# Side-chain swaps in a minibinder against a DUF7344 protein

The site on this DUF7344 domain-containing protein from Halobacteriales poses a mixed chemical problem. Methionine, proline and tyrosine lie close to acidic side chains, so a binder has to cover nonpolar surface without stranding polar groups away from water.

Target sequence: MKNGVADGRADDSRAVPSPRDSESEAPPLSEDNLFDALSSKRGRYVLLALRRADGPVEIDDLVETVASWETGKPIDLVSQDHRKRVLTSLRHSQLPKLAMMGLIEYDETTVERDSYAEQADPYLDIAAARDQNVDL

Starting binder, a helical chain of 65 residues: SNEDYIERSAEARRAQAASSPYAARLYENVLRKFVRKYREGRVSFDFMADQTGLPREEAERVVAQ

In silico complex, binder last:
Amino acid sequence: MKNGVADGRADDSRAVPSPRDSESEAPPLSEDNLFDALSSKRGRYVLLALRRADGPVEIDDLVETVASWETGKPIDLVSQDHRKRVLTSLRHSQLPKLAMMGLIEYDETTVERDSYAEQADPYLDIAAARDQNVDL
Amino acid sequence: SNEDYIERSAEARRAQAASSPYAARLYENVLRKFVRKYREGRVSFDFMADQTGLPREEAERVVAQ
Repeated sequence: MKNGVADGRADDSRAVPSPRDSESEAPPLSEDNLFDALSSKRGRYVLLALRRADGPVEIDDLVETVASWETGKPIDLVSQDHRKRVLTSLRHSQLPKLAMMGLIEYDETTVERDSYAEQADPYLDIAAARDQNVDL
Repeated sequence: SNEDYIERSAEARRAQAASSPYAARLYENVLRKFVRKYREGRVSFDFMADQTGLPREEAERVVAQ
């Protein structure tokens, strides 16, 4: 008796889904995507650092900020090896993911907020209120 | 190794883009922005291909039109 929700209608042009999930539409940003973007502590730190800066941030500065926040150490006590690991992770996990969601835009040297970043702000406020390491 | 991590990350991005029409649209937006940056000289070809997860041959076709 399962799930009685109709699906499979041949009208894929406009199956207006309820927020019941599993079906994709092409909206700019869904609640599931927001939660996915915010599920990573490192990803949240990227968004918070960019919001604090209010403009483009050099990626090396971003790496230092994120590494400092996630360890609770001042920037000058964060090891070079840790910085390198954060840079690699940002370039191959967090930055592409956040960019795919329209939250950020970046090139080889800078990162900045993109058109949908403001939709994440209320959720970031909640997460940041509980994080002692974030220097806003 | 770093090479394994980087390759698995690129494969994951490609798989995600193929997973639904919604993911494909999001990916196309990202691809369009990186191609624009490449044409504007803001990123190298290798950086664009790496960050979009495209095999080199596909990236060459995309920028050549």

All structures here are computed, and every binding outcome is a prediction from a modeled interface rather than a measurement. Each variant is made from the parent, the best design so far, and is compared with it. All swaps are in the binder.

## R25→F and K33→H

Together, these helix 2 swaps reduce predicted binding. In the parent, R25 has no steady partner, while K33 forms a salt bridge with target D114. Histidine is shorter and mostly neutral, so it probably cannot keep that bridge, but the variant has no reliable pose to confirm this.

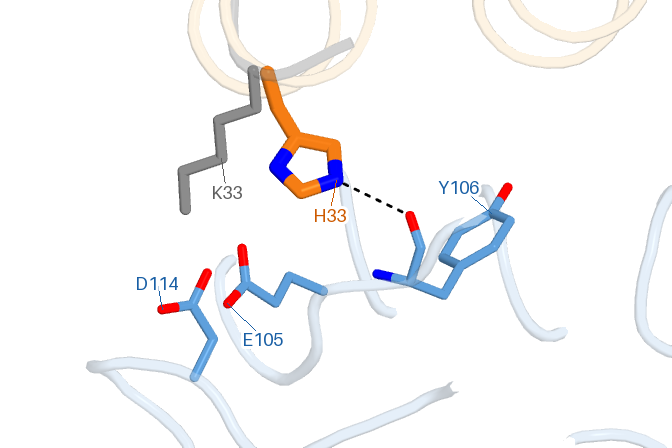
K33→H near target E105, Y106 and D114, with the old side chain gray, the new one orange and target residues blue. Dashes in these pictures mark polar contacts in a single prediction; only those that persist from model to model count as bonds in the text.

## D4→E and Q16→F

The predicted effect of this helix 1 pair is positive. Position 4 makes no steady contact in either form. Q16 lies against target M100, whereas F16 covers both M100 and M101. An aromatic ring suits flexible, nonpolar methionines, making F16 the likelier contributor, though it is not tested alone. Binder R42 loses its salt bridge to target D107, yet both swaps carry forward.

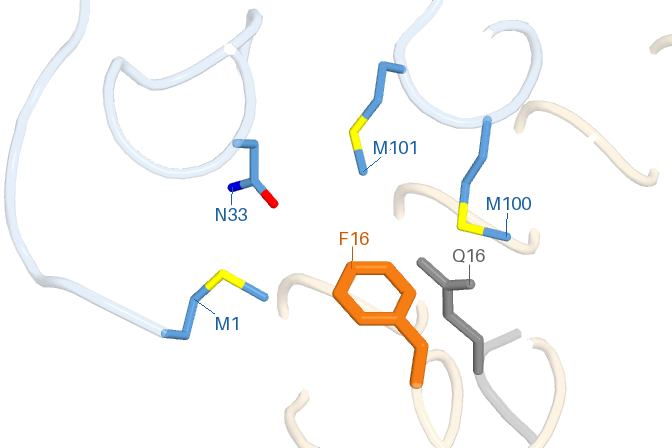
Q16→F with target N33, M100 and M101.

## Y22→F and K37→L

With these two swaps in helix 2, predicted binding is sharply reduced. The first removes the hydroxyl from a tyrosine that hydrogen bonds to target N33, and the second removes the charge paired with target E105. The variant cannot be placed with confidence, and either polar loss could be responsible.

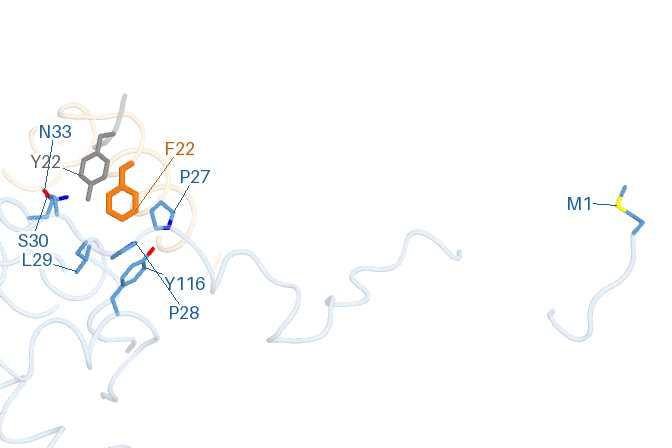
Y22→F with target L29, S30, N33 and Y116.

## Q51→R

This helix 3 swap has a negative predicted effect. Like glutamine, arginine hydrogen bonds to target Y106 and the backbone of target R91. Elsewhere, binder R36 gains a salt bridge to target E105, but helix 1 loses contacts with target T88 and H92. The longer side chain may shift how the whole binder sits.

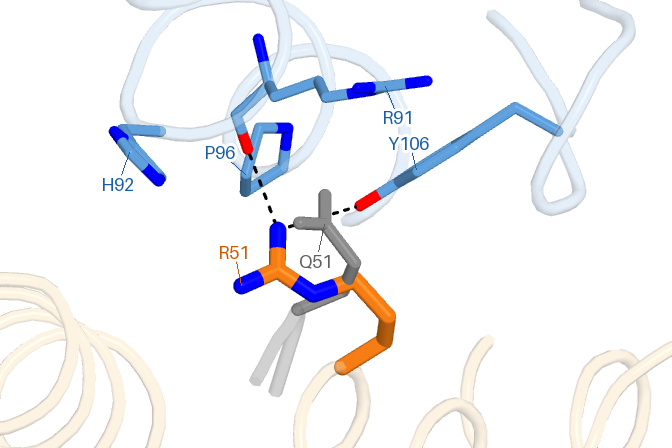
Q51→R with target R91, H92, P96 and Y106.

## K33→H and S44→R

Predicted binding is reduced when these swaps are combined. H33 gives up the salt bridge to target D114. In the loop before helix 3, R44 keeps a backbone hydrogen bond to target E108 but loses serine's side-chain bond, and no salt bridge replaces it. Both K33→H variants fare worse, which suggests that the lysine matters, although neither isolates it.

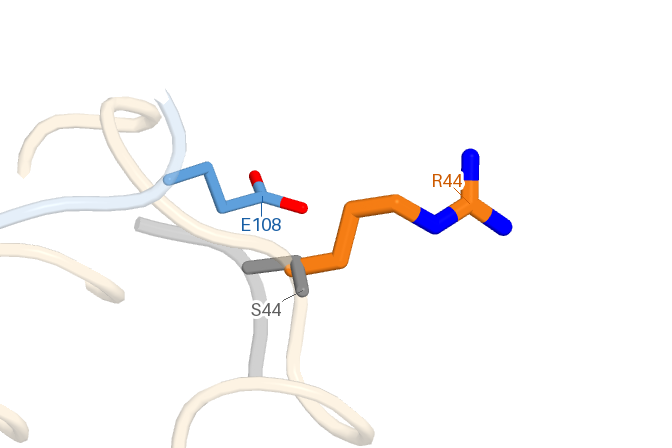
S44→R with target E108.

## R25→M and F47→S

The predicted effect of this pair is strongly negative, and no dependable pose emerges. Binder R25 only grazes the target, but F47 in helix 3 rests against target Y106, D107 and E108. Serine cannot cover that surface, so the missing ring is the more plausible cause.

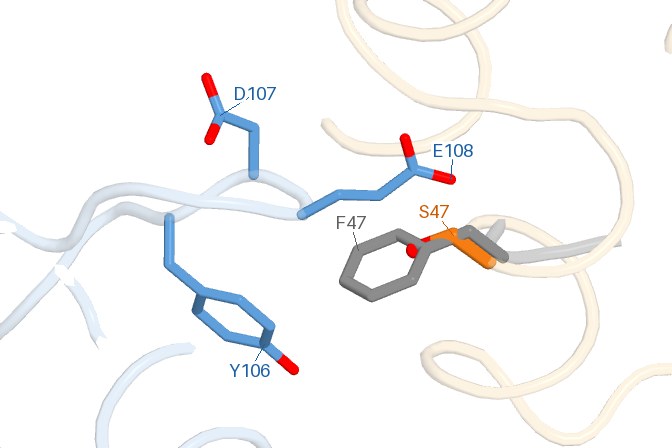
F47→S laid onto the parent's pose, with target Y106, D107 and E108.

## F34→G and F47→W

Replacing both phenylalanines greatly reduces predicted binding. In the parent, both rings meet target Y106, while the variant's placement is uncertain. Glycine removes one ring and may loosen helix 2, and tryptophan may be too bulky for the space F47 fills.

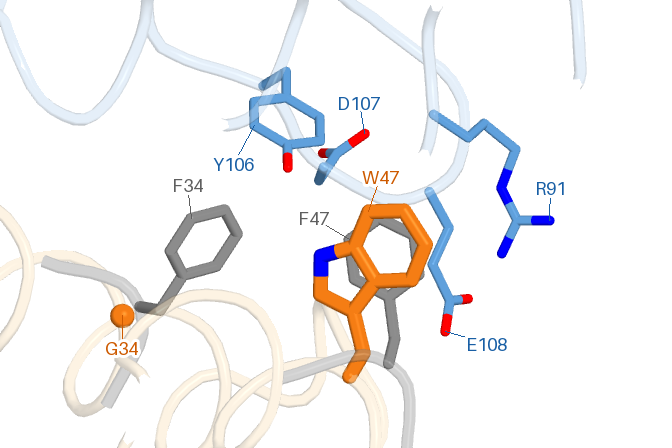
F47→W and F34→G with target R91, Y106, D107 and E108.

## S44→A and F47→H

These swaps have a large negative predicted effect and leave no trustworthy model of the complex. Alanine lacks the hydroxyl that bonds to target E108, and histidine is smaller and more polar than phenylalanine. Every variant lacking F47 does much worse, though each also carries a second swap.

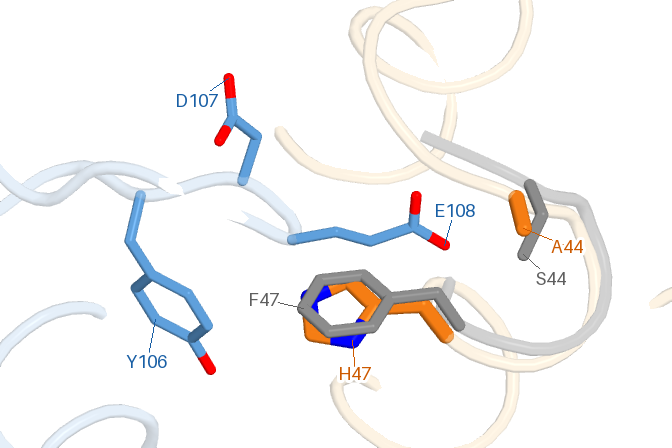
F47→H and S44→A laid onto the parent's pose, with target Y106, D107 and E108.

## N2→E and R13→Q

Predicted binding is improved by this helix 1 pair. N2 only brushes target T88, whereas E2 lies against target H92 and hydrogen bonds to it, a natural pairing of carboxylate and imidazole. R13 bonds to the backbone of target H92 and touches P96, while Q13 instead meets target M100. The new contacts apparently outweigh these losses and some lost helix 2 packing, though neither swap can be credited alone. Both enter the parent.

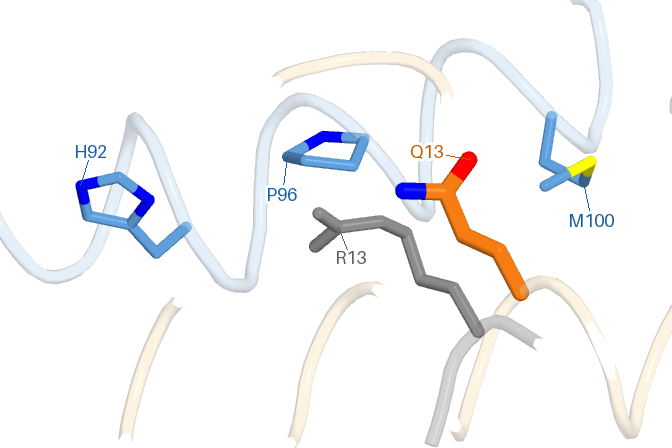
R13→Q with target H92, P96 and M100.

## T52→R

This single swap in helix 3 has a strongly positive predicted effect. Threonine makes no steady contact, but arginine hydrogen bonds to the backbone of target P96, and binder V30 regains its packing against target A99. Proline's backbone can only accept a hydrogen bond, so a long donor reaching its carbonyl is a plausible source of the gain. R52 is kept.

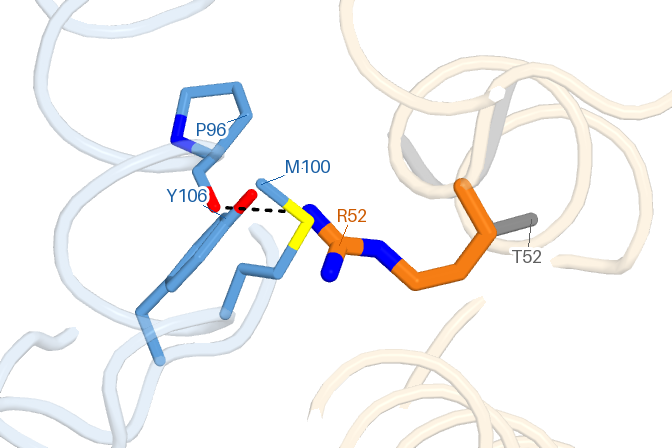
T52→R with target P96, M100 and Y106.

## R52→M

Methionine at the same position greatly reduces predicted binding. The bond to target P96 disappears, and binder F16 loses contact with target N33. New hydrogen bonds from binder S9 and K37 to the target backbone do not compensate. Threonine has a donor but little reach, and methionine has reach but no donor, so this position appears to need both.

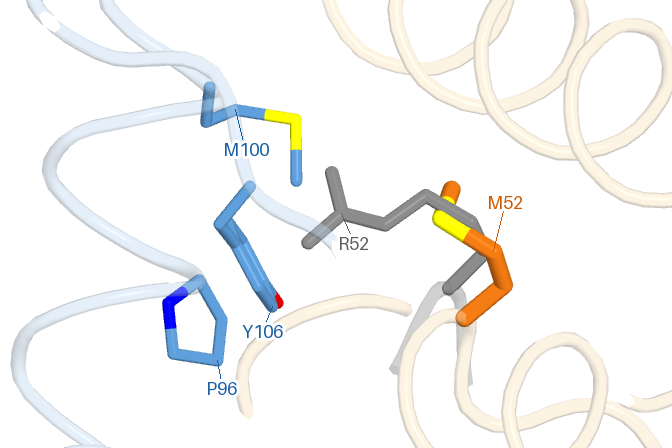
R52→M with target P96, M100 and Y106.

## S9→Y and L26→H

For this pair, the predicted effect is strongly negative, with no convincing pose. S9 in helix 1 sits just within reach of target H92 and P96, where tyrosine may not fit. L26 in helix 2 skims a largely nonpolar patch that includes target L29, M100, M101 and Y116, which may disfavor a polar histidine.

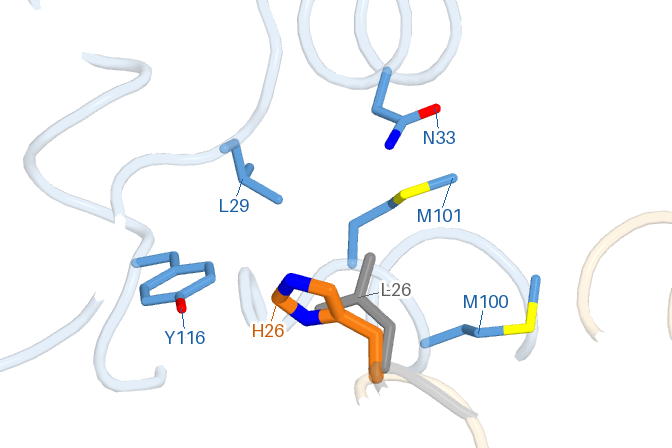
L26→H laid onto the parent's pose, with target L29, N33, M100, M101 and Y116.

## Y5→V

Predicted binding is essentially unchanged by this helix 1 swap. Tyrosine touches target T88 and H92, while valine keeps only H92, so the T88 contact seems dispensable here. The parent retains Y5.

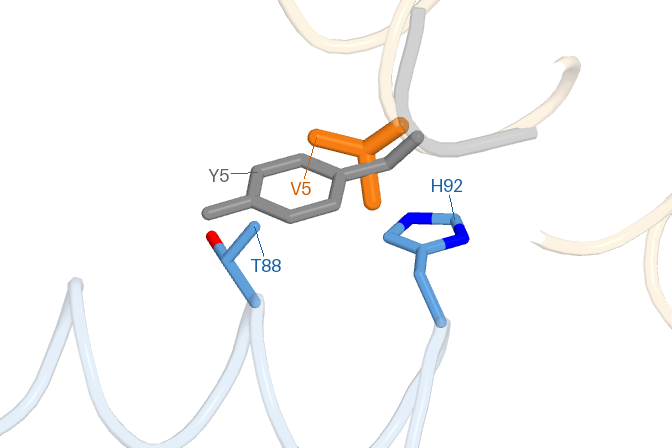
Y5→V with target T88 and H92.

## L26→F and Y27→F

These neighboring helix 2 swaps markedly reduce predicted binding. F26 makes firmer contact than leucine with target L29, M101 and Y116, and binder K37 gains a bond to the backbone of target Y106. Position 27 loses only a faint contact with target M100. The contacts do not explain so large a drop.

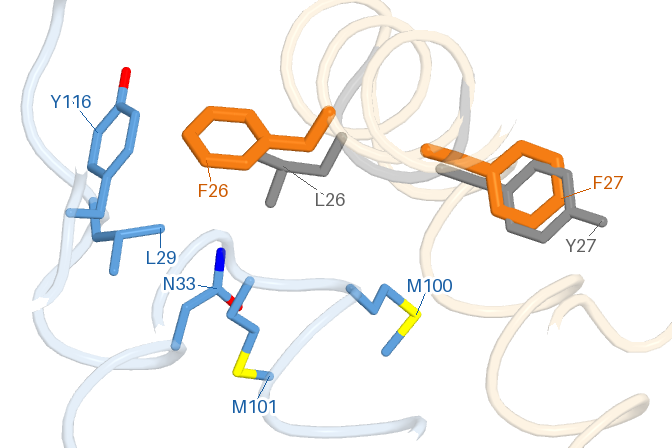
L26→F and Y27→F with target L29, N33, M100, M101 and Y116.

## F16→V

The predicted effect of valine here is strongly negative. F16 spans target N33, M100 and M101, and without it the binder has no well-defined placement. Valine is nonpolar too, but it is short and less suited to a helix. Taken with the earlier glutamine, this suggests that the site favors a broad hydrophobic side chain.

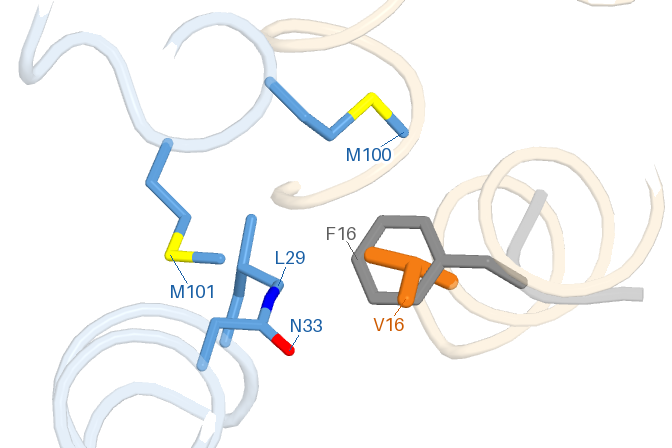
F16→V with target L29, N33, M100 and M101.

## R42→K

This loop swap leaves predicted binding about the same. Arginine makes only glancing contact with target D107 and E108, and lysine with D107 alone. Keeping the charge at a peripheral position probably disturbs little. R42 stays.

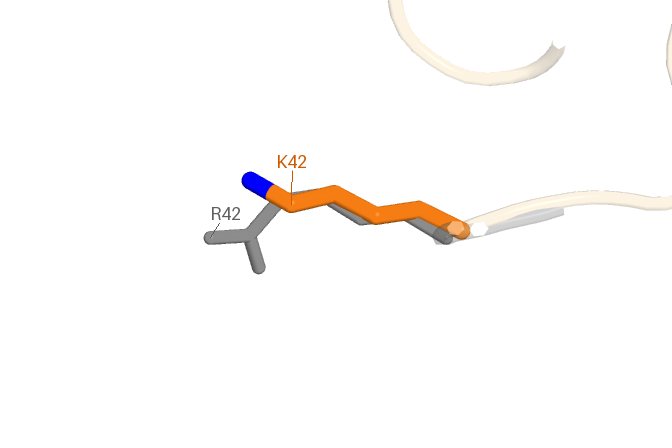
R42→K, with no target residue close enough to be drawn.

## Y27→L and F34→P

Predicted binding is greatly reduced by these helix 2 swaps, and the pose becomes unreliable. Y27 hardly reaches target M100, whereas F34 presses against target Y106. Proline removes that ring and probably disrupts the helix, although L27 may contribute too.

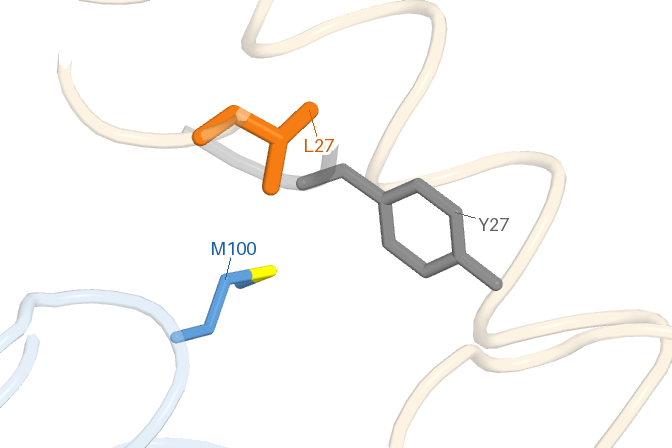
Y27→L with target M100.

## The resulting design

The best design is the T52→R variant, which also carries N2→E, D4→E, R13→Q and Q16→F. Its predicted binding is greatly improved over the start, and its interface is modeled with confidence.

Final sequence: SEEEYIERSAEAQRAFAASSPYAARLYENVLRKFVRKYREGRVSFDFMADQRGLPREEAERVVAQ

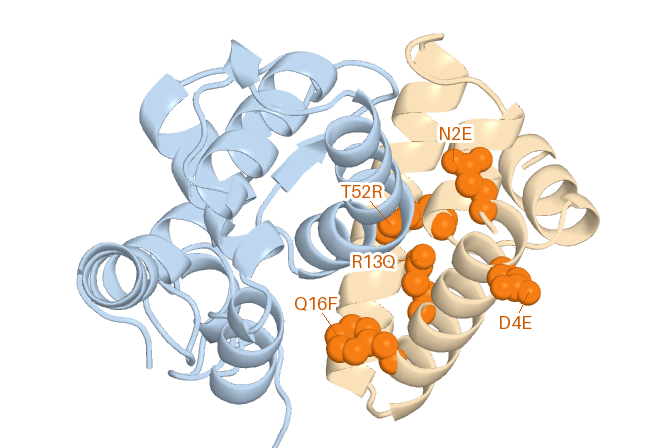
The final complex, with the target pale blue, the binder pale orange and side chains that differ from the start as orange spheres.

## What this target wants from a binder

The predictions most clearly favor two binder residues, each supported by a single swap. F16 provides a broad nonpolar ring over target M100 and M101, and R52 provides a long hydrogen-bond donor to the backbone of target P96. Glutamine is also preferred to arginine at position 51, facing target R91 and Y106.

Paired swaps give more tentative support to phenylalanines at 34 and 47 around target Y106, and to lysines at 33 and 37 opposite target D114 and E105. They also point to a small hydroxyl side chain at 44 for target E108, and to glutamate at 2 for target H92, accompanied by glutamine at 13.

Binder positions 5 and 42 tolerate the swaps tried. The predictions disfavor shrinking the central rings, removing polar partners of the target's acids, and putting glycine or proline into helix 2. Extra bulk at positions 9 and 26 also looks risky, even where it adds contacts.